Q: The target is a LIM zinc-binding domain-containing protein from Rhabditida, possibly just one domain of it: MPEMRLPSTSVYEEFINARNEIALDIGYVAANIPKRMECHKCSGILERDEMAVIAPKLGESTGWHPACFTCTTCEQLLVDLTYCVKDDQIYCERHYAELHKPRCAACDEVR

The starting binder is an antibody Fv: VH: EVQLQQSGAELVKPGASVKLSCKASGYTFTNYVIYWVKQRPGQGPEWIGEIRTETDYVKFNEKFKSKATLTVDKSSSTAYIQLSSLTSEDSAVYYCSSRDLEGEDPQAIDYWGQGTTLTVSS VL: DVVMTQTPKFLLVSAGDRVTITCKASQSIRKNLAWYQQKPGQSPKLLIYYASTRHTGVPDRFTGSGYGTDFTFTISAVQAEDLAVYFCQQRRYGPFTFGGGTKLEIK

The two are predicted to dock like this:
């Protein structure tokens, strides 16, 4: 089944986009972190001279190994460094939106 | 000096659940990570997951995510692991270990409980 | 997950012998490797962390070296009290995986 047409699709999209804008941010690569930290995903140690991804919405002392900068839901690498935040975790835009999406009765059709 | 006291040996039937405890003592009130390790005879240990005592934040080895639940009771300085839907594969010694997050070198601090033997048999 | 391959699995040696144990990681863990000793009936005890730093109170005969994927643990002159299982653990990437262990027995 292709995308099911929702009633008021434009209203739903506006709602999702507005919430995503509040949660949405872009991370950056710090080429050499100034202080040892723990990777926010895996708890492994990031040493002072390591490269790390920093997520400003979670604070400048919160970082990831580059390979660990993944969506909490699907574990896909956030290669463009774009992320959403909920409950101290990072998500891709799609799975952030799905946290708030009502389930429909026919949702084997959510694709 | 920090000491980790684990609960006593357990003998349980397949399909049951069990909750093992790890009580910390000798702490000044500090921020710790409590992690759990499974060790079967003749095999290397397996890291199960960890919980931060201040925030209750949990991270898992994906292998154990559906098997184990980690909790902390801050008032008693006790960490718990609950293991569900037990099978003979869950028979092992379970260790808790802690790491002081305030230390300059977190790899230098290593406190271990004495281990709890879990036997799952029909 | 980072796979840690530890060799040998078993050593039978005489007191005073030099023992060498190796761990190989499936990807670089830089220096984030620990070595543990587990005597019979006891919990693991940290001997070496950060590949080569001895933990407090660990005798000088225990040494570690390596960087990246290849790591070596050495006991320069084995004593009877060193009867134990030894294993490595990487700590760069969660889950913090262990080597399979090396059982050391003394004649």
């Amino acid at each position: 089944m292709p995308e099911m047409r929702l009633p008021s699709t434009s209203v739903y999209e506006e709602f999702i986009n507005a919430r995503n804008e509040i949660a949405l941010d872009i991370g950056y690569v710090a080429a050499n972190i100034p202080k040892r930290m723990e990777c926010h995903k895996c708890s492994g140690i990031l040493e002072r001279d390591e490269m790390a991804v920093i997520a400003p919405k979670l604070g400048e002392s919160t970082g990831w190994h580059p390979a660990c900068f993944t969506c909490t839901t699907c574990e896909q690498l956030l290669v463009d460094l774009t992320y959403c935040v909920k409950d101290d975790q990072i998500y891709c835009e799609r799975h952030y939106a799905e946290l708030h999406k009502p389930r429909c009765a026919a949702c084997d059709e959510v694709r | 000096e920090v000491q980790l006291q684990q609960s006593g040996a357990e003998l349980v039937k397949p399909g049951a659940s069990v909750k093992l405890s790890c009580k910390a003592s000798g702490y000044t009130f500090t921020n710790y990570v409590i992690y759990w390790v499974k060790q079967r005879p003749g095999q290397g240990p397996e890291w199960i997951g960890e919980i931060r005592t201040e925030t209750d934040y949990v991270k898992f080895n994906e292998k154990f995510k559906s098997k184990a639940t980690l909790t902390v009771d801050k008032s008693s300085s006790t960490a718990y692991i609950q293991l569900s839907s037990l099978t003979s594969e869950d028979s092992a010694v379970y260790y808790c270990s802690s790491r002081d997050l305030e230390g300059e070198d977190p790899q230098a601090i290593d406190y271990w409980g004495q281990g709890t033997t879990l036997t799952v048999s029909s | 997950d980072v796979v840690m391959t530890q060799t040998p699995k078993f050593l039978l040696v005489s007191a005073g012998d030099r023992v060498t144990i190796t761990c190989k990681a499936s990807q670089s863990i830089r220096k984030n490797l620990a070595w543990y000793q587990q005597k019979p009936g006891q919990s693991p005890k940290l001997l070496i962390y950060y590949a080569s730093t001895r933990h407090t109170g660990v005798p000088d005969r225990f040494t570690g070296s390596g960087y990246g994927t290849d790591f070596t643990f050495t006991i320069s002159a084995v004593q009877a009290e060193d009867l134990a299982v030894y294993f490595c653990q990487q700590r760069r990437y969660g889950p913090f995986t262990f080597g399979g262990g090396t059982k050391l027995e003394i004649k």

Where is the site?

A: It centers on the strands and loops from R36 to E50, plus H65 and Q89. Target residues have no prefix; H: and L: mark the antibody's heavy and light chains, each numbered sequentially. All structures and binding changes here are computed, not measured in a lab. Each round is compared with the reference, the best design so far.

Q: Round 1 tries H:Y57->I, H:D105->R, L:R92->H and L:F96->H. What happens?

A: H:Y57 hydrogen-bonds to Q89, H:D105 and L:R92 form salt bridges with R36 and E50 respectively, and L:F96 rests on S43 and G44. The variant ranks worse and is dropped. The histidines make hydrogen bonds, but the Q89 bond and the salt bridges disappear. Placing arginine near R36 may also hurt.

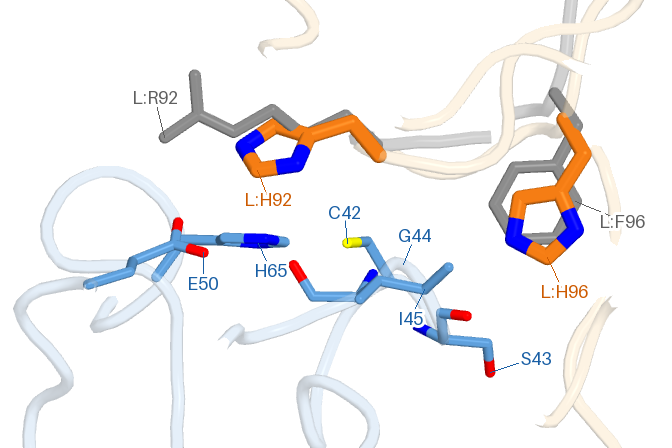
L:R92->H and L:F96->H near S43, G44, E50 and H65, with old side chains gray, new ones orange and target residues blue. Only one of the repeated predictions is pictured each time, with dashes for its possible hydrogen bonds; a bond that most other predictions lack is treated as absent in the text.

Q: What about L:Y93->F in round 2?

A: This CDR-L3 tyrosine lies against H65. Removing its hydroxyl is expected to enhance affinity, and the variant becomes the reference. Phenylalanine keeps the contact, so the ring seems sufficient, while the hydroxyl may have been costly to shield from water.

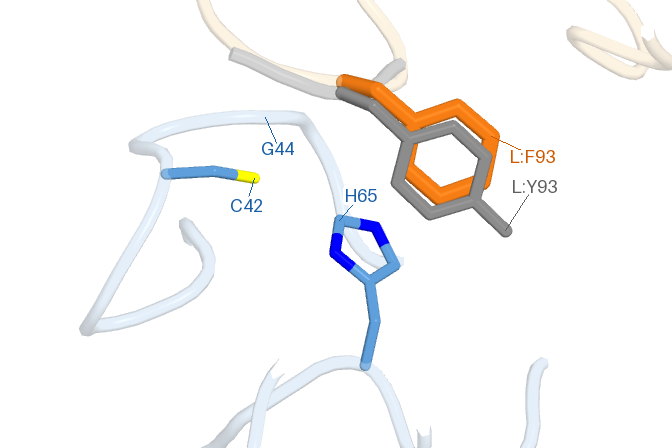
L:Y93->F beside C42, G44 and H65.

Q: Round 3 combines H:T30->N, H:R52->Y, H:D100->P and L:K31->R. How does it fare?

A: Only H:R52, in CDR-H2, has a steady contact, a salt bridge with E38. The set is a predicted gain, and all four carry forward. H:Y52 hydrogen-bonds to S43, L:R31 grazes E47, and the other two make no lasting contact. L:R30 trades D49 for E47, which also gains a hydrogen bond from L:N32. Closer engagement of E47 may help, but no single substitution can be credited.

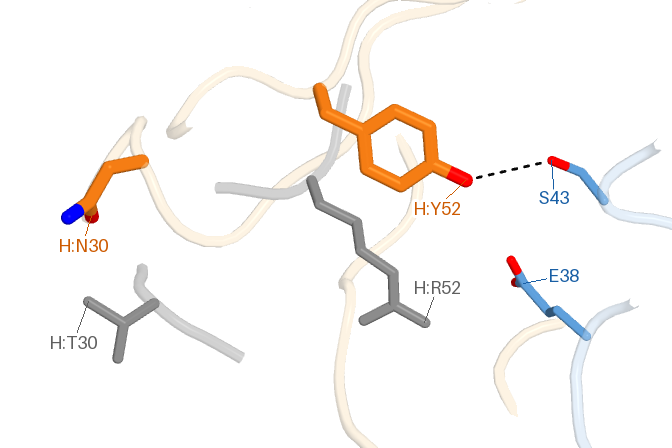
H:R52->Y and H:T30->N, shown with E38 and S43.

Q: And round 4, with H:N30->T, H:D56->G, L:N32->G and L:R92->Y?

A: Neither heavy-chain residue holds the target. L:N32 touches I45 and hydrogen-bonds to E47, while L:R92 pairs with E50 and bonds through its backbone to I45 and H65. The variant ranks about the same, so the reference stands. L:Y92 keeps the backbone bonds and hydrogen-bonds to E50, L:G32 only brushes I45, and L:Y50 settles against R36 and I45. Gains and losses could be cancelling.

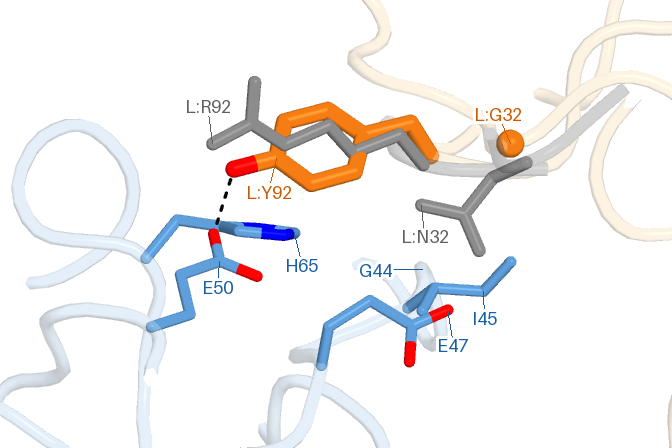
L:R92->Y and L:N32->G near I45, E47, E50 and H65.

Q: What does L:F93->L do in round 5?

A: It replaces the ring against H65 with a branched aliphatic group. The predicted loss is large. Leucine still reaches H65, but L:R30 loses its salt bridges with E47 and E50, regaining D49. A flat aromatic face probably suits the histidine better and steadies the neighboring contacts.

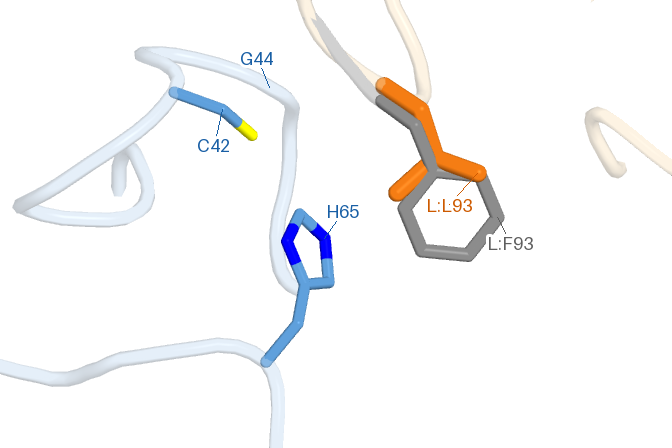
L:F93->L beside C42, G44 and H65.

Q: Round 6 takes L:N32->G alone. What follows?

A: This removes a CDR-L1 side chain that touches I45 and hydrogen-bonds to E47. The variant ranks better and is the new reference. Glycine hardly contacts either residue, but the L:R31 backbone now bonds to E47, and L:Y50 lies against R36 and I45. The vacated space apparently lets the neighbors fit more closely, a benefit the other substitutions in round 4 may have offset.

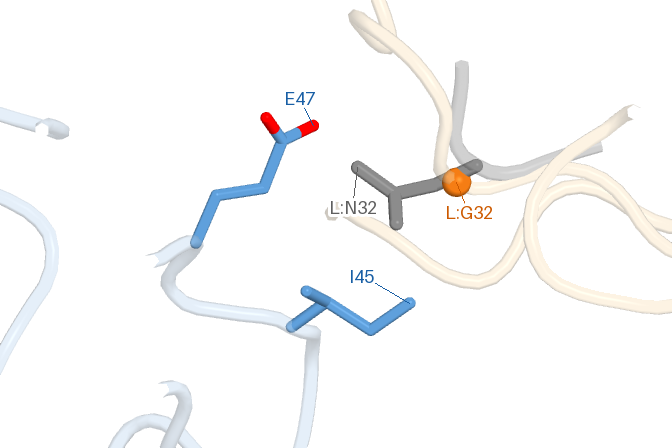
L:N32->G next to I45 and E47.

Q: Round 7 brings H:D105->E, H:P106->K, L:R91->F and L:F93->Y. What is predicted?

A: H:D105 pairs with R36, H:P106 skims E38, L:R91 lies along I45 with a backbone-to-backbone hydrogen bond, and L:F93 meets H65. Together the substitutions are expected to reduce affinity sharply. The light-chain replacements keep those contacts, but the R36 salt bridge goes, as does the L:R92 backbone bond to I45. Restoring the hydroxyl disfavored in round 2 probably contributes.

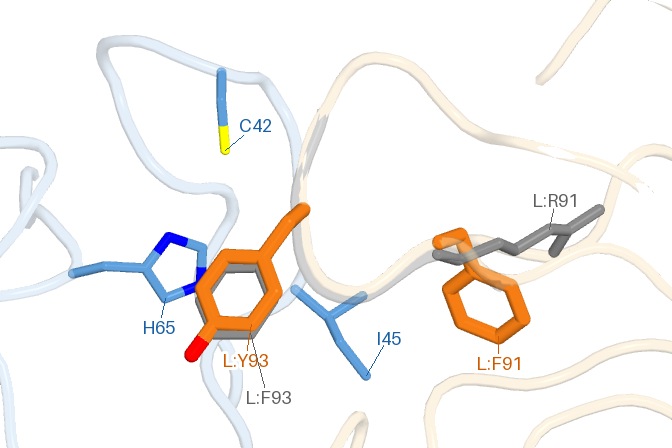
L:R91->F and L:F93->Y with C42, I45 and H65.

Q: How about H:Q107->N in round 8?

A: This CDR-H3 glutamine leans on I45. Shortening it leaves predicted affinity essentially unchanged, and it is not adopted. Asparagine still reaches I45, so either amide seems adequate.

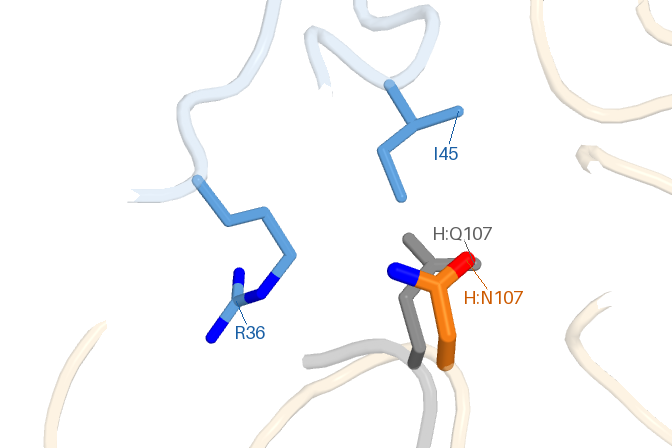
H:Q107->N near R36 and I45.

Q: Round 9 is L:R30->M. What does it change?

A: The arginine, in CDR-L1, forms salt bridges with the acidic loop residues E47, D49 and E50. Methionine ranks about level, and the reference stays. It lies against E47 and E50 without any charge pairing. The bridges may bring little net benefit, since water competes well for exposed charges.

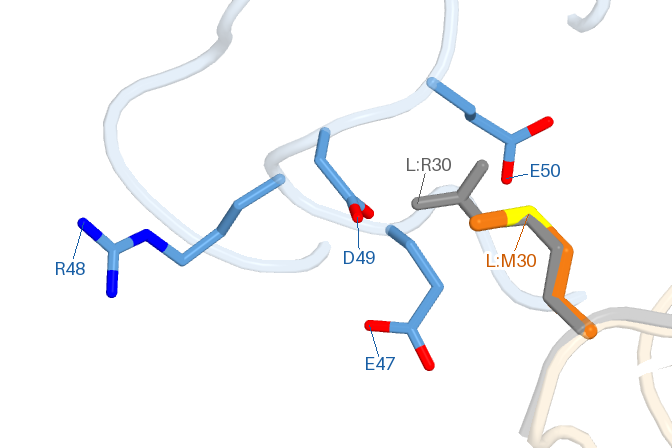
L:R30->M facing E47, R48, D49 and E50.

Q: What comes of L:R30->A, L:Y50->L, L:G94->D and L:F96->L in round 10?

A: L:R30 faces the acidic loop, L:Y50 spans R36, I45 and E47, L:G94 sits lightly by C42 and G44, and L:F96 covers S43 and G44. This variant ranks far worse. No reliable binding arrangement emerges, so its contacts cannot be read. Losing two rings and crowding a glycine position with charge are plausible causes.

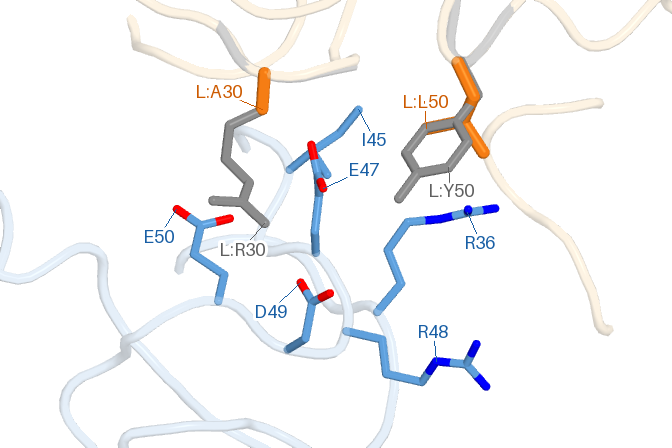
L:R30->A and L:Y50->L overlaid on the reference pose, near R36, I45, E47 and E50.

Q: And H:R99->I, H:P106->V, L:R30->E and L:F96->L in round 11?

A: H:R99 forms a salt bridge with E38, which H:P106 grazes; L:R30 pairs with the acidic loop, and L:F96 rests on S43 and G44. A large loss is predicted. The binder shifts, H:I99 makes no steady contact, L:L96 scarcely reaches its partners, and L:E30 sits near the like-charged E50. Removing positive charge opposite acidic residues while adding negative charge probably hurts.

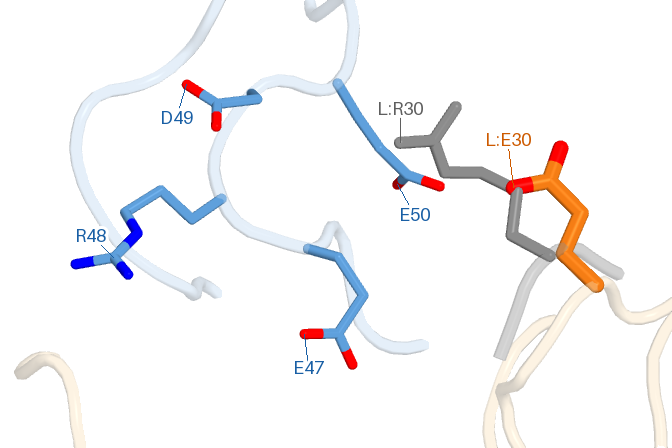
L:R30->E facing E47, R48, D49 and E50.

Q: Round 12 tests L:G32->L. With what result?

A: The glycine only brushes I45 and E47. Leucine is expected to reduce affinity. It touches both more fully, but the L:R31 backbone bond to E47 is lost, along with the L:Y50 contacts to R36 and I45. As with asparagine, a side chain here seems to obstruct more useful contacts.

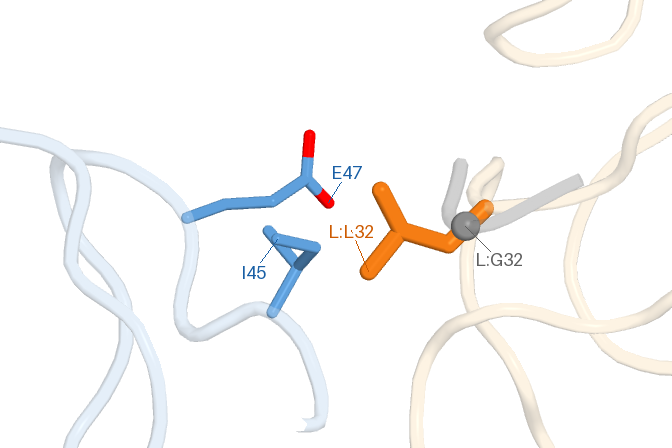
L:G32->L next to I45 and E47.

Q: What of L:R91->H in round 13?

A: This CDR-L3 arginine lies against I45, and their backbones share a hydrogen bond. Histidine ranks far worse. The backbone bond survives, but the packing does not, suggesting that arginine's long, flexible chain matters. Phenylalanine kept that packing in round 7's unfavorable combination, so charge or shape may count too.

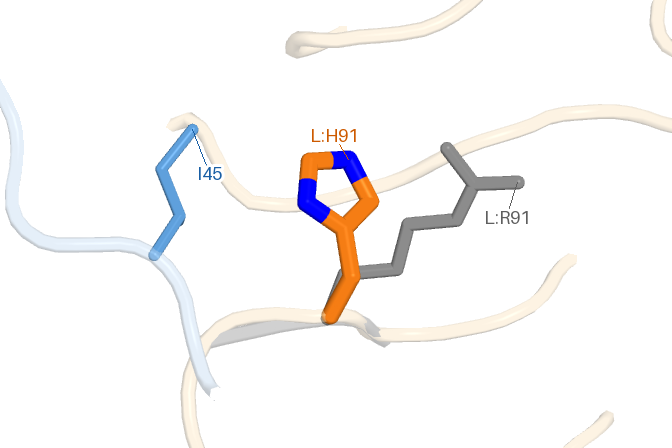
L:R91->H beside I45.

Q: Round 14 combines H:E50->M, H:Y57->W, L:G32->E and L:F96->Y. How does that go?

A: H:E50 hydrogen-bonds to S43 and H:Y57 to Q89; L:G32 sits by I45 and E47, and L:F96 against S43 and G44. Predicted affinity falls steeply, and the complex cannot be modelled with confidence. Glutamate at L:32 is one suspect, adding bulk and negative charge beside E47, though it is not isolated.

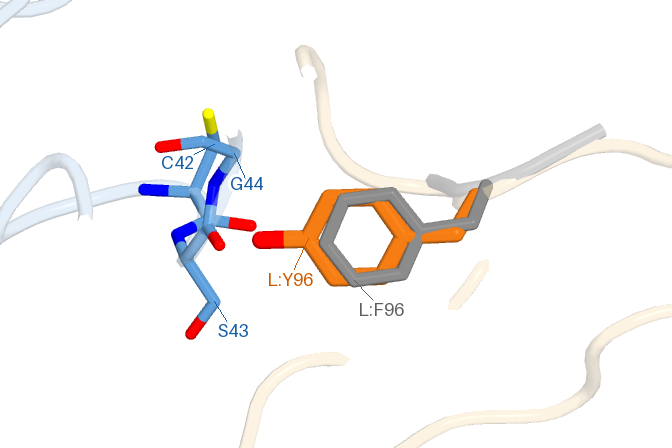
L:F96->Y overlaid on the reference pose, with C42, S43 and G44.

Q: Does H:T53->V matter in round 15?

A: This CDR-H2 threonine has no lasting target contact. Neither gain nor loss is predicted, and threonine stays. Valine is similar in size and makes no steady contact either, which likely explains the indifference.

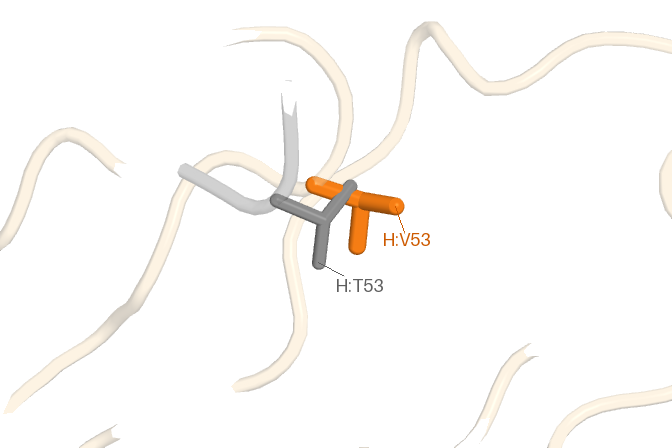
H:T53->V, with no target residue close enough to draw.

Q: Round 16 has H:E50->I, H:P106->K, L:R30->N and L:Y50->F. Where does it rank?

A: H:E50 bonds to S43, H:P106 skims E38, L:R30 pairs with the acidic loop, and L:Y50 touches R36, I45 and E47. It ranks worse. Isoleucine cannot keep the S43 bond, lysine finds no steady partner, and phenylalanine loses E47, although L:N30 hydrogen-bonds to it. The lost polar contacts may be responsible.

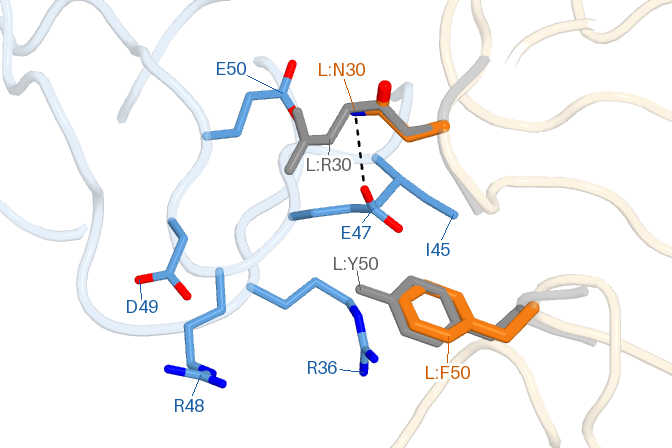
L:R30->N and L:Y50->F near R36, I45, E47 and E50.

Q: What does L:R30->N do by itself in round 17?

A: It removes the arginine's salt bridges to E47, D49 and E50. Predicted affinity holds about steady, and the reference is retained. Asparagine merely grazes E50, while L:Y50 gains a hydrogen bond to R36. As with methionine, the charge looks dispensable, which points to the other substitutions for round 16's predicted loss.

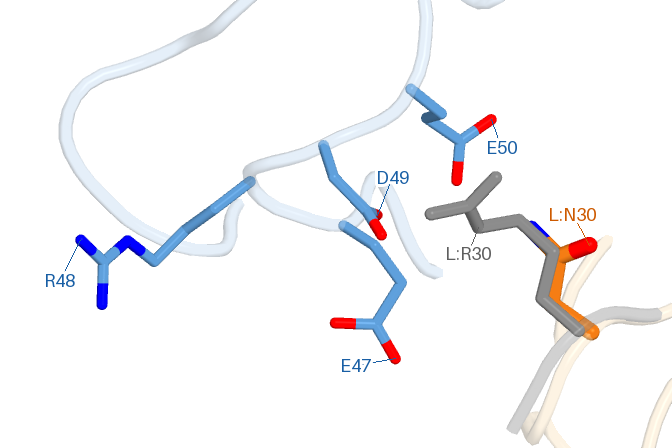
L:R30->N facing E47, R48, D49 and E50.

Q: Round 18 tries H:D105->N, L:Y50->G, L:R91->P and L:F93->Y. What happens?

A: H:D105 pairs with R36, L:Y50 and L:R91 flank I45, and L:F93 lies against H65. The set is expected to reduce affinity greatly. No dependable pose is found. Proline lacks a backbone NH and could disturb the pairing with I45, while glycine removes a broad contact surface, but their effects cannot be separated.

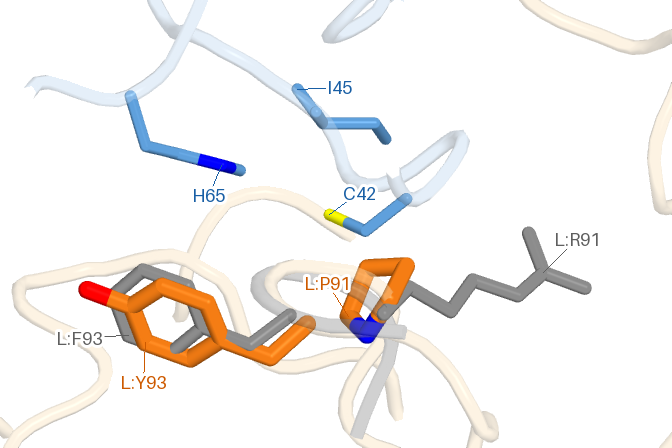
L:R91->P and L:F93->Y with C42, I45 and H65.

Q: Which design is best overall?

A: The round 6 design, carrying H:T30->N, H:R52->Y, H:D100->P, L:K31->R, L:N32->G and L:Y93->F. It ranks far better than the start, with a confidently predicted interface. Its sequence is: VH: EVQLQQSGAELVKPGASVKLSCKASGYTFNNYVIYWVKQRPGQGPEWIGEIYTETDYVKFNEKFKSKATLTVDKSSSTAYIQLSSLTSEDSAVYYCSSRPLEGEDPQAIDYWGQGTTLTVSS VL: DVVMTQTPKFLLVSAGDRVTITCKASQSIRRGLAWYQQKPGQSPKLLIYYASTRHTGVPDRFTGSGYGTDFTFTISAVQAEDLAVYFCQQRRFGPFTFGGGTKLEIK

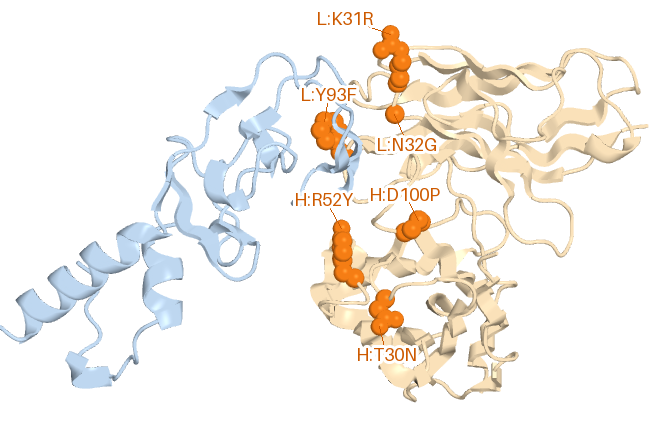
The final complex, with the target pale blue, the binder pale orange and side chains that differ from the start as orange spheres.

Q: What does this target want from a binder?

A: The predictions most clearly favor a close light-chain fit around I45 and H65. That means arginine at L:91 along I45, backbone hydrogen bonds from L:91 and L:92, and phenylalanine at L:93 against H65. Glycine is favored at L:32, apparently leaving room for L:Y50 and L:R31.

The best design also places L:F96 over S43 and G44, offers S43 hydrogen bonds from H:E50, H:Y52 and H:K59, and bonds H:Y57 to Q89. H:R99, H:D105 and L:R92 complement the charges of E38, R36 and E50. None of these is tested alone, so their individual value is less certain.

There is latitude at L:30 for methionine or asparagine, at H:107 for asparagine and at H:53 for valine. The predictions argue against bulk at L:32, histidine at L:91, and leucine or tyrosine at L:93. More tentatively, they disfavor acidic side chains facing the loop from E47 to E50.